# Side-chain swaps in a nanobody against a bacterial peroxiredoxin

The target is a bacterial thioredoxin-dependent peroxiredoxin.

Target sequence: MPSESSPHPSQGDTAPDFTLPRDGGAQVNLSDYAGRSVVLYFYPRDDTPGCTTEALDFTAAAGDFAAAGAVVLGVSKDPVAKHDKFVAKRELGIALLSDEHGDVCERYGVWAEKQMYGKTYFGIQRTTFLIGPGGKIAQVWHKVKVPGHVDAVLAAAVAL

Starting nanobody, numbered sequentially: QVQLQESGGGLVQPGGSLRLSCAASGFSIKDYYLSWVRQAPGEGREWVSDIDKKYGLKFYADSVKGRFTIARDNVKNTLYLLMDSLKSDDTAVYYCARAEDDDSYEDGGPDIHWGQGTQVTVSS

This is the structural model for those sequences.
Amino acid sequence: MPSESSPHPSQGDTAPDFTLPRDGGAQVNLSDYAGRSVVLYFYPRDDTPGCTTEALDFTAAAGDFAAAGAVVLGVSKDPVAKHDKFVAKRELGIALLSDEHGDVCERYGVWAEKQMYGKTYFGIQRTTFLIGPGGKIAQVWHKVKVPGHVDAVLAAAVAL
Amino acid sequence: QVQLQESGGGLVQPGGSLRLSCAASGFSIKDYYLSWVRQAPGEGREWVSDIDKKYGLKFYADSVKGRFTIARDNVKNTLYLLMDSLKSDDTAVYYCARAEDDDSYEDGGPDIHWGQGTQVTVSS
Repeated sequence: MPSESSPHPSQGDTAPDFTLPRDGGAQVNLSDYAGRSVVLYFYPRDDTPGCTTEALDFTAAAGDFAAAGAVVLGVSKDPVAKHDKFVAKRELGIALLSDEHGDVCERYGVWAEKQMYGKTYFGIQRTTFLIGPGGKIAQVWHKVKVPGHVDAVLAAAVAL
Repeated sequence: QVQLQESGGGLVQPGGSLRLSCAASGFSIKDYYLSWVRQAPGEGREWVSDIDKKYGLKFYADSVKGRFTIARDNVKNTLYLLMDSLKSDDTAVYYCARAEDDDSYEDGGPDIHWGQGTQVTVSS
């Protein structure tokens, strides 16, 4: 039977729960962060230009996010082993979750048809969800352009 | 007024080297994402290399990794592509491009500025 992607969860919705392995192999449940804000960002692929810049921007701001009561989680379809290499290579200070065997990208509505130089393929649309301490989505950024994005997310997290 | 002008292309034997230049005017290259993109005859455009503005990190397509080097000179406002160990598969028109981020190329959006291109021909 064909799989139908969900619409994007929107502001006010309960964030879909999940369990995914992170870099290092440990399992991460979204519900483990009840009482804290979560920045859940979806990116296309480890160690590509935009994805690296975004991860480094979040890493540089990780202390400021923590001071605002937020944790930053990145999600891609890359396997844990690639996340391990990416984290080590770029000295990332954020957790990277692997949706390689999961369906979290699909359930968050970020797995979509994309086009690059006229070629069509399926991939992750760069998207960020700010999830408040009660587990509800406070804000969504769709089709993210990386310049300035982390600063905007931090400002929103601080304002919660 | 934004202008990108590539130069340094030409005919080269396999195994040879070329240095491409992209002189920029109307903006400072330090403030933008800069890329080399190539187009072989009858093919779509293929991303070759990026240098990011914030961290100065350099990225390469697998097909050119270890053979090509991207560099920039902020004083001369010029982007370079140093090409070594050239192969016939490298024959293409090479464009430099300016974008806000690497994802701008997906839609061909209004924020992408392209140069006129310079021909590289690697003849066997």

All structures and changes in binding here come from prediction, not measurement.

## p.Asp50Ile, p.Tyr55Lys and p.Glu106Asn

This variant ranks worse than the starting design, our first template. In the template's CDR2, Asp50 rests against target Pro49, while Tyr55 covers target Thr53 and Leu56 and hydrogen-bonds to Asp57. In CDR3, Glu106 forms a salt bridge with target Lys114, which neutral asparagine cannot do. The variant has no reliable modelled pose, so its own contacts are unknown.

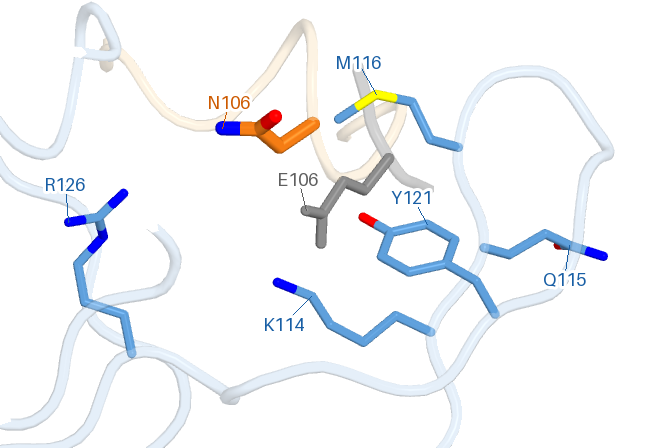
Binder p.Glu106Asn on the template's pose, with the old side chain gray, the new one orange, and target residues including Lys114 and Met116 blue. Here and below, any dashes link polar atoms that lie close in one sampled model; some don't hold up in repeat predictions, and the text doesn't count them.

## p.Tyr55Trp, p.Leu57Phe and p.Phe59Tyr

Predicted binding is weaker. Binder Phe59 normally lies against target Thr48, Pro49 and Thr52, while binder Leu57 only grazes the surface. Enlarging three CDR2 side chains may crowd this patch, though the variant's placement is too uncertain to tell.

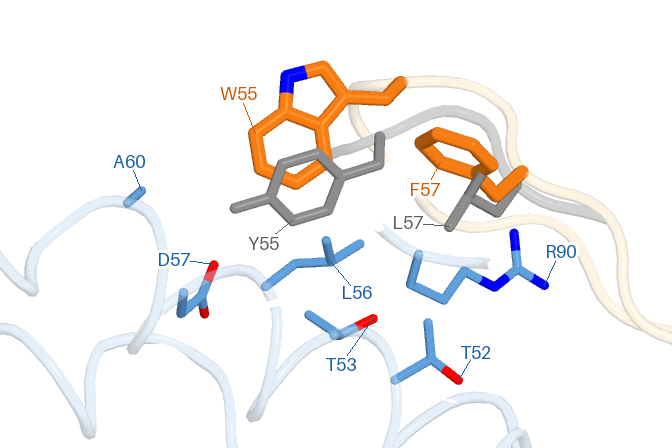
Binder p.Tyr55Trp and p.Leu57Phe, overlaid on the template's pose near target Thr53, Leu56 and Asp57.

## p.Tyr55His, p.Asp102Ser and p.Tyr105Phe

The combination is computed to be unfavorable. In the template's CDR3, Asp102 hydrogen-bonds to the backbone of target Gly50, and Tyr105 leans on target Tyr117. Phenylalanine keeps the ring, but the smaller histidine and serine might fall short of their partners. No dependable pose is available to check this.

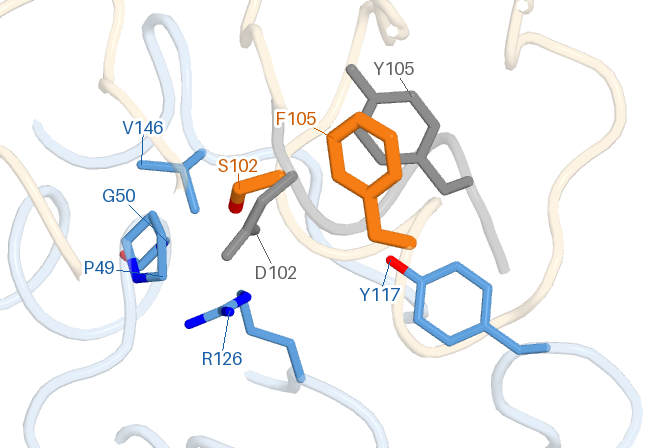
Binder p.Asp102Ser and p.Tyr105Phe near target Pro49, Gly50 and Tyr117.

## p.Asp50Val, p.Tyr55Asn and p.Phe59Tyr

These CDR2 swaps bring a predicted loss, with the binding geometry unresolved. Asparagine can hydrogen-bond but lacks the broad ring that binder Tyr55 lays over target Thr53 and Leu56. That is a plausible cost, although either accompanying swap could contribute.

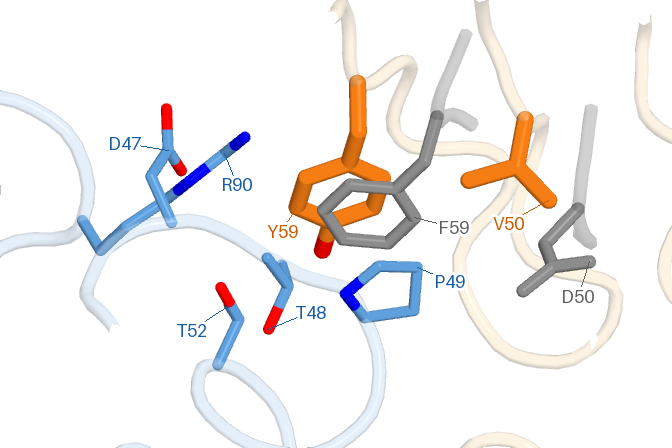
Binder p.Phe59Tyr and p.Asp50Val near target Thr48, Pro49 and Thr52.

## p.Phe59Gln

On its own, this swap ranks worse. The model cannot place the variant confidently, but the old contacts suggest a reason: flexible, polar glutamine is probably a poor substitute for a flat hydrophobic face against target Pro49 and its neighboring threonines.

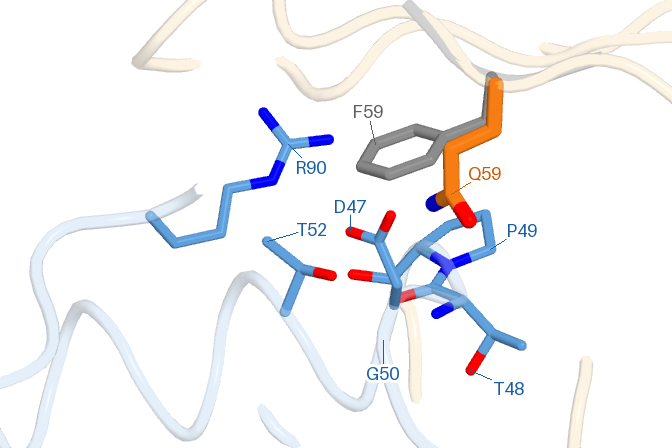
Binder p.Phe59Gln on the template's pose, beside target Thr48, Pro49 and Thr52.

## p.Lys53Val, p.Lys54Tyr and p.Asp103Gln

Binding is predicted to weaken. The template has salt bridges from binder Lys54 to target Asp57 and from binder Asp103 to target Arg126, while binder Lys53 merely brushes target Pro147. No trustworthy pose emerges, but removing both charge pairs is a likely cost.

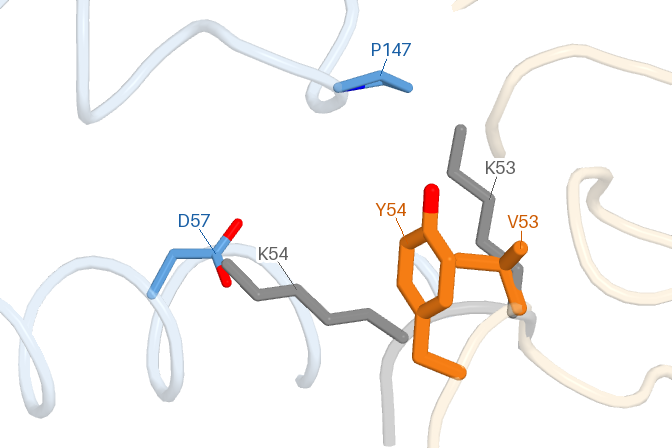
Binder p.Lys54Tyr and p.Lys53Val on the template's pose, with target Asp57 and Pro147.

## p.Tyr55Lys, p.Glu100Asp and p.Tyr105His

The result is a predicted loss. Binder Glu100 has little contact to lose, whereas both tyrosines press against the target. Replacing them with lysine and histidine may reduce hydrophobic packing, although the new contacts cannot be established.

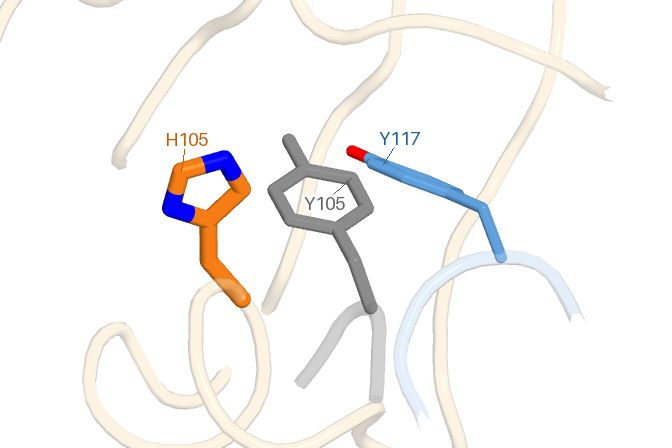
Binder p.Tyr105His on the template's pose, beside target Tyr117.

## p.Phe59Met, p.Asp101Asn and p.Glu106Gln

This variant ranks worse and lacks a convincing pose. In the template, binder Asp101 sits against target Lys145 and Pro147 and hydrogen-bonds to the Val146 backbone. Two CDR3 acids near target lysines become neutral, and CDR2 loses a ring, so either charge or shape could be responsible.

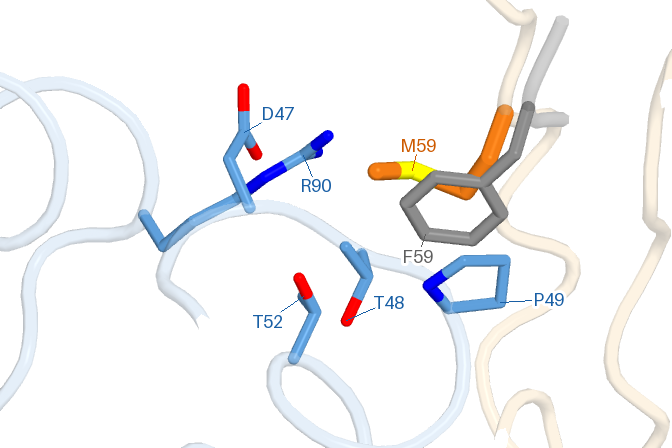
Binder p.Phe59Met near target Thr48, Pro49 and Thr52.

## p.Asp102Tyr

Predicted binding is stronger, and this variant becomes the template. The CDR3 residue gives up its hydrogen bond to target Gly50 but still packs against Pro49 and Gly50, and now reaches Met116 too. The ring's added nonpolar contact seems to outweigh the lost bond.

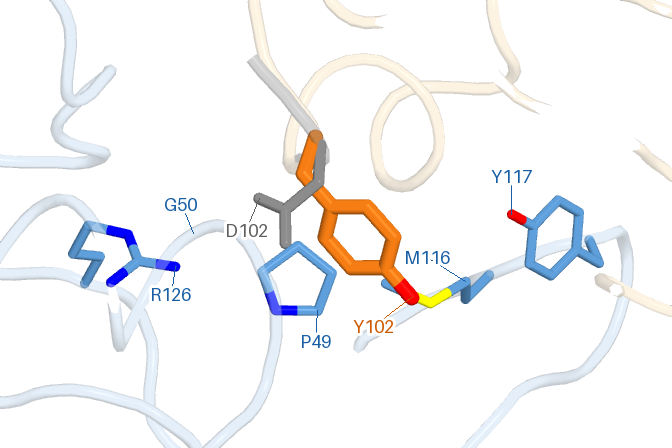
Binder p.Asp102Tyr among target Pro49, Gly50 and Met116.

## p.Tyr33Arg, p.Asp50Ser and p.Asp103Glu

A large predicted loss follows. Glutamate keeps the charge that pairs binder Asp103 with target Arg126, but its extra length may spoil the geometry. The other swaps add a positive charge in CDR1 near target Thr53 and shorten a side chain touching target Pro49. Without a reliable pose, the cause stays open.

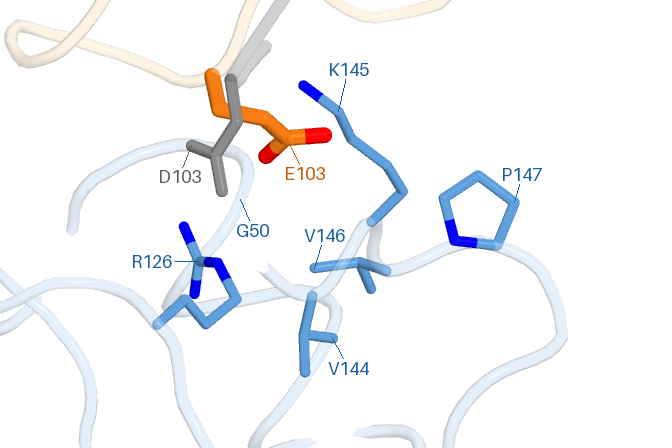
Binder p.Asp103Glu near target Arg126 and Val146.

## p.Tyr102Trp

Predicted binding is essentially unchanged, so the template keeps Tyr102. Tryptophan meets the same target residues, Pro49, Gly50 and Met116, while binder Asp52 loses a hydrogen bond to target Thr53. The larger ring apparently offers no net benefit.

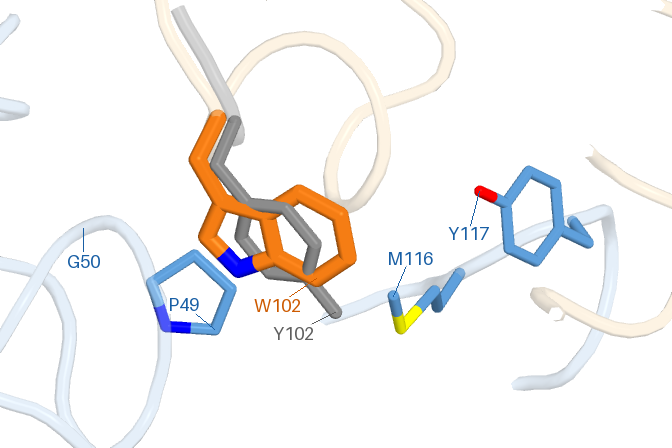
Binder p.Tyr102Trp among target Pro49, Gly50 and Met116.

## p.Phe59Ile, p.Glu100Asn and p.Tyr102Lys

Together these rank far worse, with no well-defined pose. Both replaced aromatic rings touch target Pro49 in the template. Removing them at once, and bringing lysine's charge to a largely nonpolar patch, could explain the size of the drop.

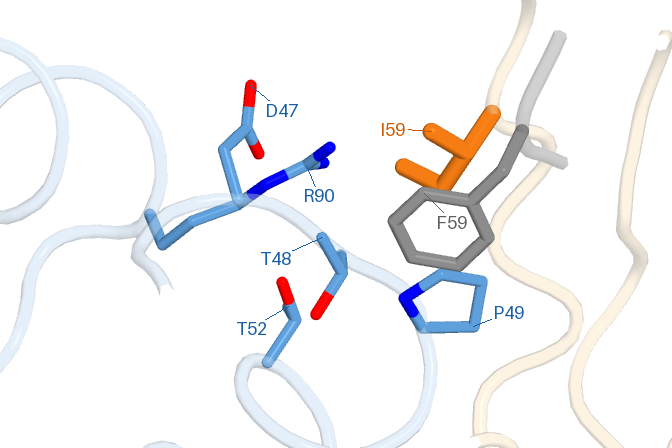
Binder p.Phe59Ile near target Thr48, Pro49 and Thr52.

## p.Asp50Phe

This swap is computed to be unfavorable. Phenylalanine touches target Pro49 just as aspartate does, but binder Trp47 and Tyr105 both lose their packing with target Tyr117. The added bulk in CDR2 probably disturbs the neighboring fit.

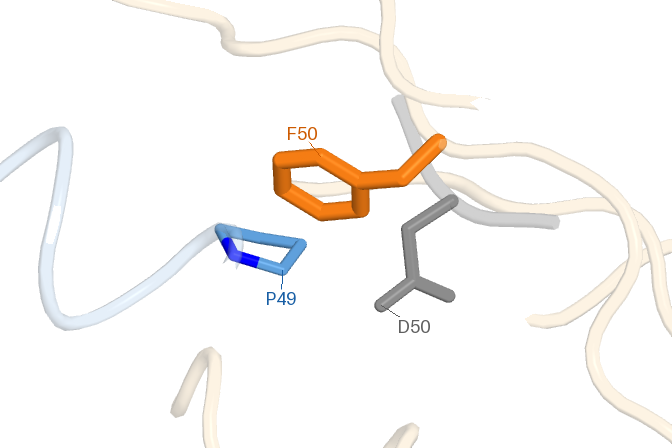
Binder p.Asp50Phe beside target Pro49.

## p.Tyr55Ile, p.Asp101Gly and p.Asp103Lys

Predicted binding is much weaker. Isoleucine cannot reproduce tyrosine's hydrogen bond to target Asp57, glycine removes the side chain resting on target Pro147, and lysine puts a like charge near target Arg126. Repulsion is a reasonable suspect, but the pose is uncertain and the effects cannot be separated.

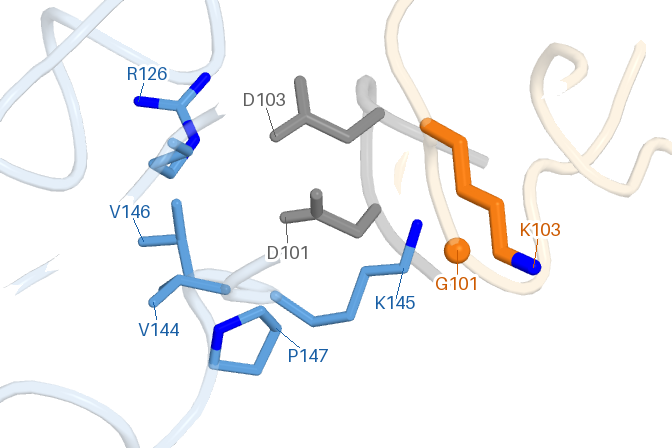
Binder p.Asp103Lys and p.Asp101Gly on the template's pose, near target Arg126, Val146 and Pro147.

## p.Tyr102Ala, p.Tyr105Ile and p.Glu106Arg

These CDR3 swaps yield a predicted gain, and all three enter the template. Binder Ala102 retains packing only with target Pro49. Binder Arg106 makes just glancing contacts in place of the salt bridge to target Lys114, and framework Trp47 slips off target Tyr117.

In exchange, binder Ile105 and Asp107 each form a backbone hydrogen bond with target Tyr117. The loop may be settling into a better main-chain fit, though no single swap can take the credit.

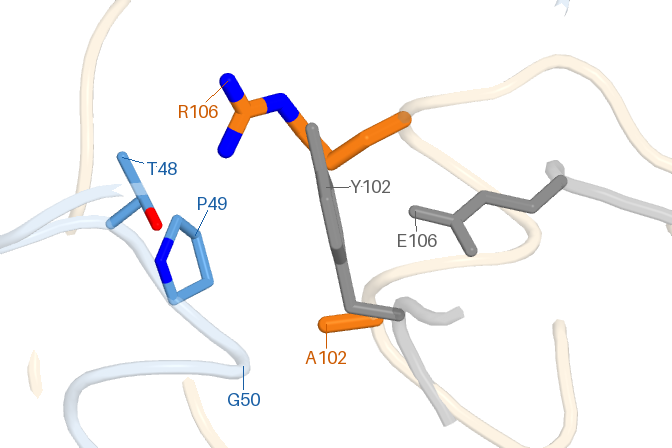
Binder p.Glu106Arg and p.Tyr102Ala near target Thr48, Pro49 and Gly50, with the old binder laid onto the new pose.

## p.Tyr33Trp, p.Asp107Glu and p.Gly108Leu

This variant ranks better and becomes the template. In CDR1, Trp33 packs against target Pro49, whereas tyrosine only skimmed the target. Binder Leu108 supplies a hydrophobic side chain against target Tyr117, and framework Trp47 returns there. The backbone bond to Tyr117 passes from binder residue 107 to Arg106, which also settles against target Met116.

The extra packing plausibly outweighs what is lost: binder Asp50 against target Pro49, binder Phe59 against target Thr48, and binder Asp52's hydrogen bond to target Thr53.

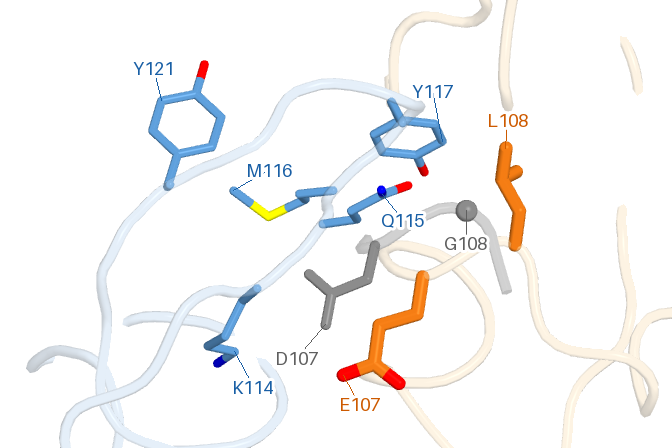
Binder p.Asp107Glu and p.Gly108Leu near target Gln115, Met116 and Tyr117.

## p.Asp52Ser

This swap is computed to be strongly unfavorable. Binder Asp52 now only grazes target Thr53, and serine makes no stable contact, so direct interactions do not explain the drop. Binder Asp101 does lose its hydrogen bond to target Val146, suggesting that this CDR2 aspartate helps hold the binding loops in position.

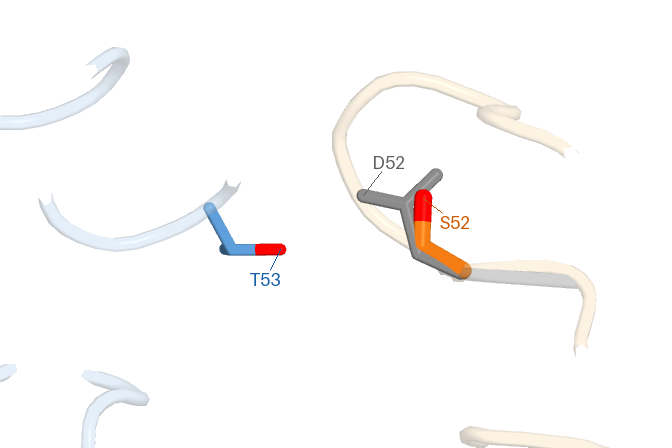
Binder p.Asp52Ser beside target Thr53.

## The final design

The best design carries p.Tyr33Trp, p.Asp102Ala, p.Tyr105Ile, p.Glu106Arg, p.Asp107Glu and p.Gly108Leu. It ranks far better than the start, and its interface is predicted with moderate confidence.

Final sequence: QVQLQESGGGLVQPGGSLRLSCAASGFSIKDYWLSWVRQAPGEGREWVSDIDKKYGLKFYADSVKGRFTIARDNVKNTLYLLMDSLKSDDTAVYYCARAEDADSIRELGPDIHWGQGTQVTVSS

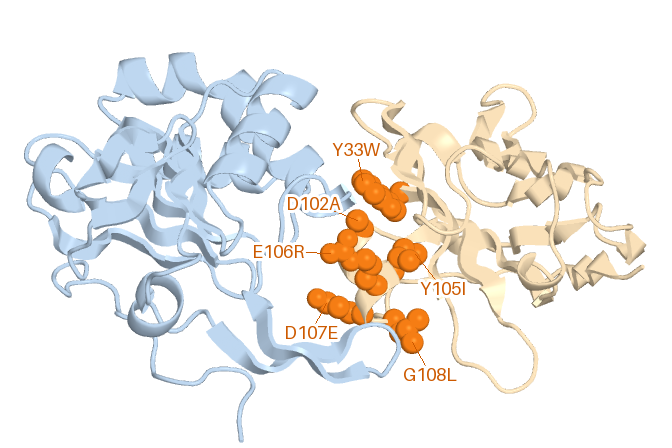
The final complex, with the target pale blue, the binder pale orange, and side chains that differ from the start as orange spheres.

## What this target wants from a binder

The predictions favor nonpolar packing around two target loop residues. Pro49 is surrounded by binder Trp33, Trp47, Phe59 and Ala102. Tyr117 meets binder Trp47, Leu108 and Arg106, the last adding a backbone hydrogen bond. At binder position 102, tyrosine and tryptophan serve about equally, yet alanine suffices when CDR3 changes with it.

The favored polar contacts pair binder Lys54 with target Asp57, binder Asp103 with target Arg126, and binder Asp101 with the target Val146 backbone. Binder Tyr55 offers both a ring and a hydroxyl to the target helix bearing Thr53, Leu56 and Asp57. Every variant altering these four binder residues ranks worse, though always with other swaps present.

The single swaps give the clearest predicted warnings: avoid trading binder Phe59 for polar glutamine, putting a bulky ring at binder position 50, or shortening binder Asp52 to serine, however little it appears to touch.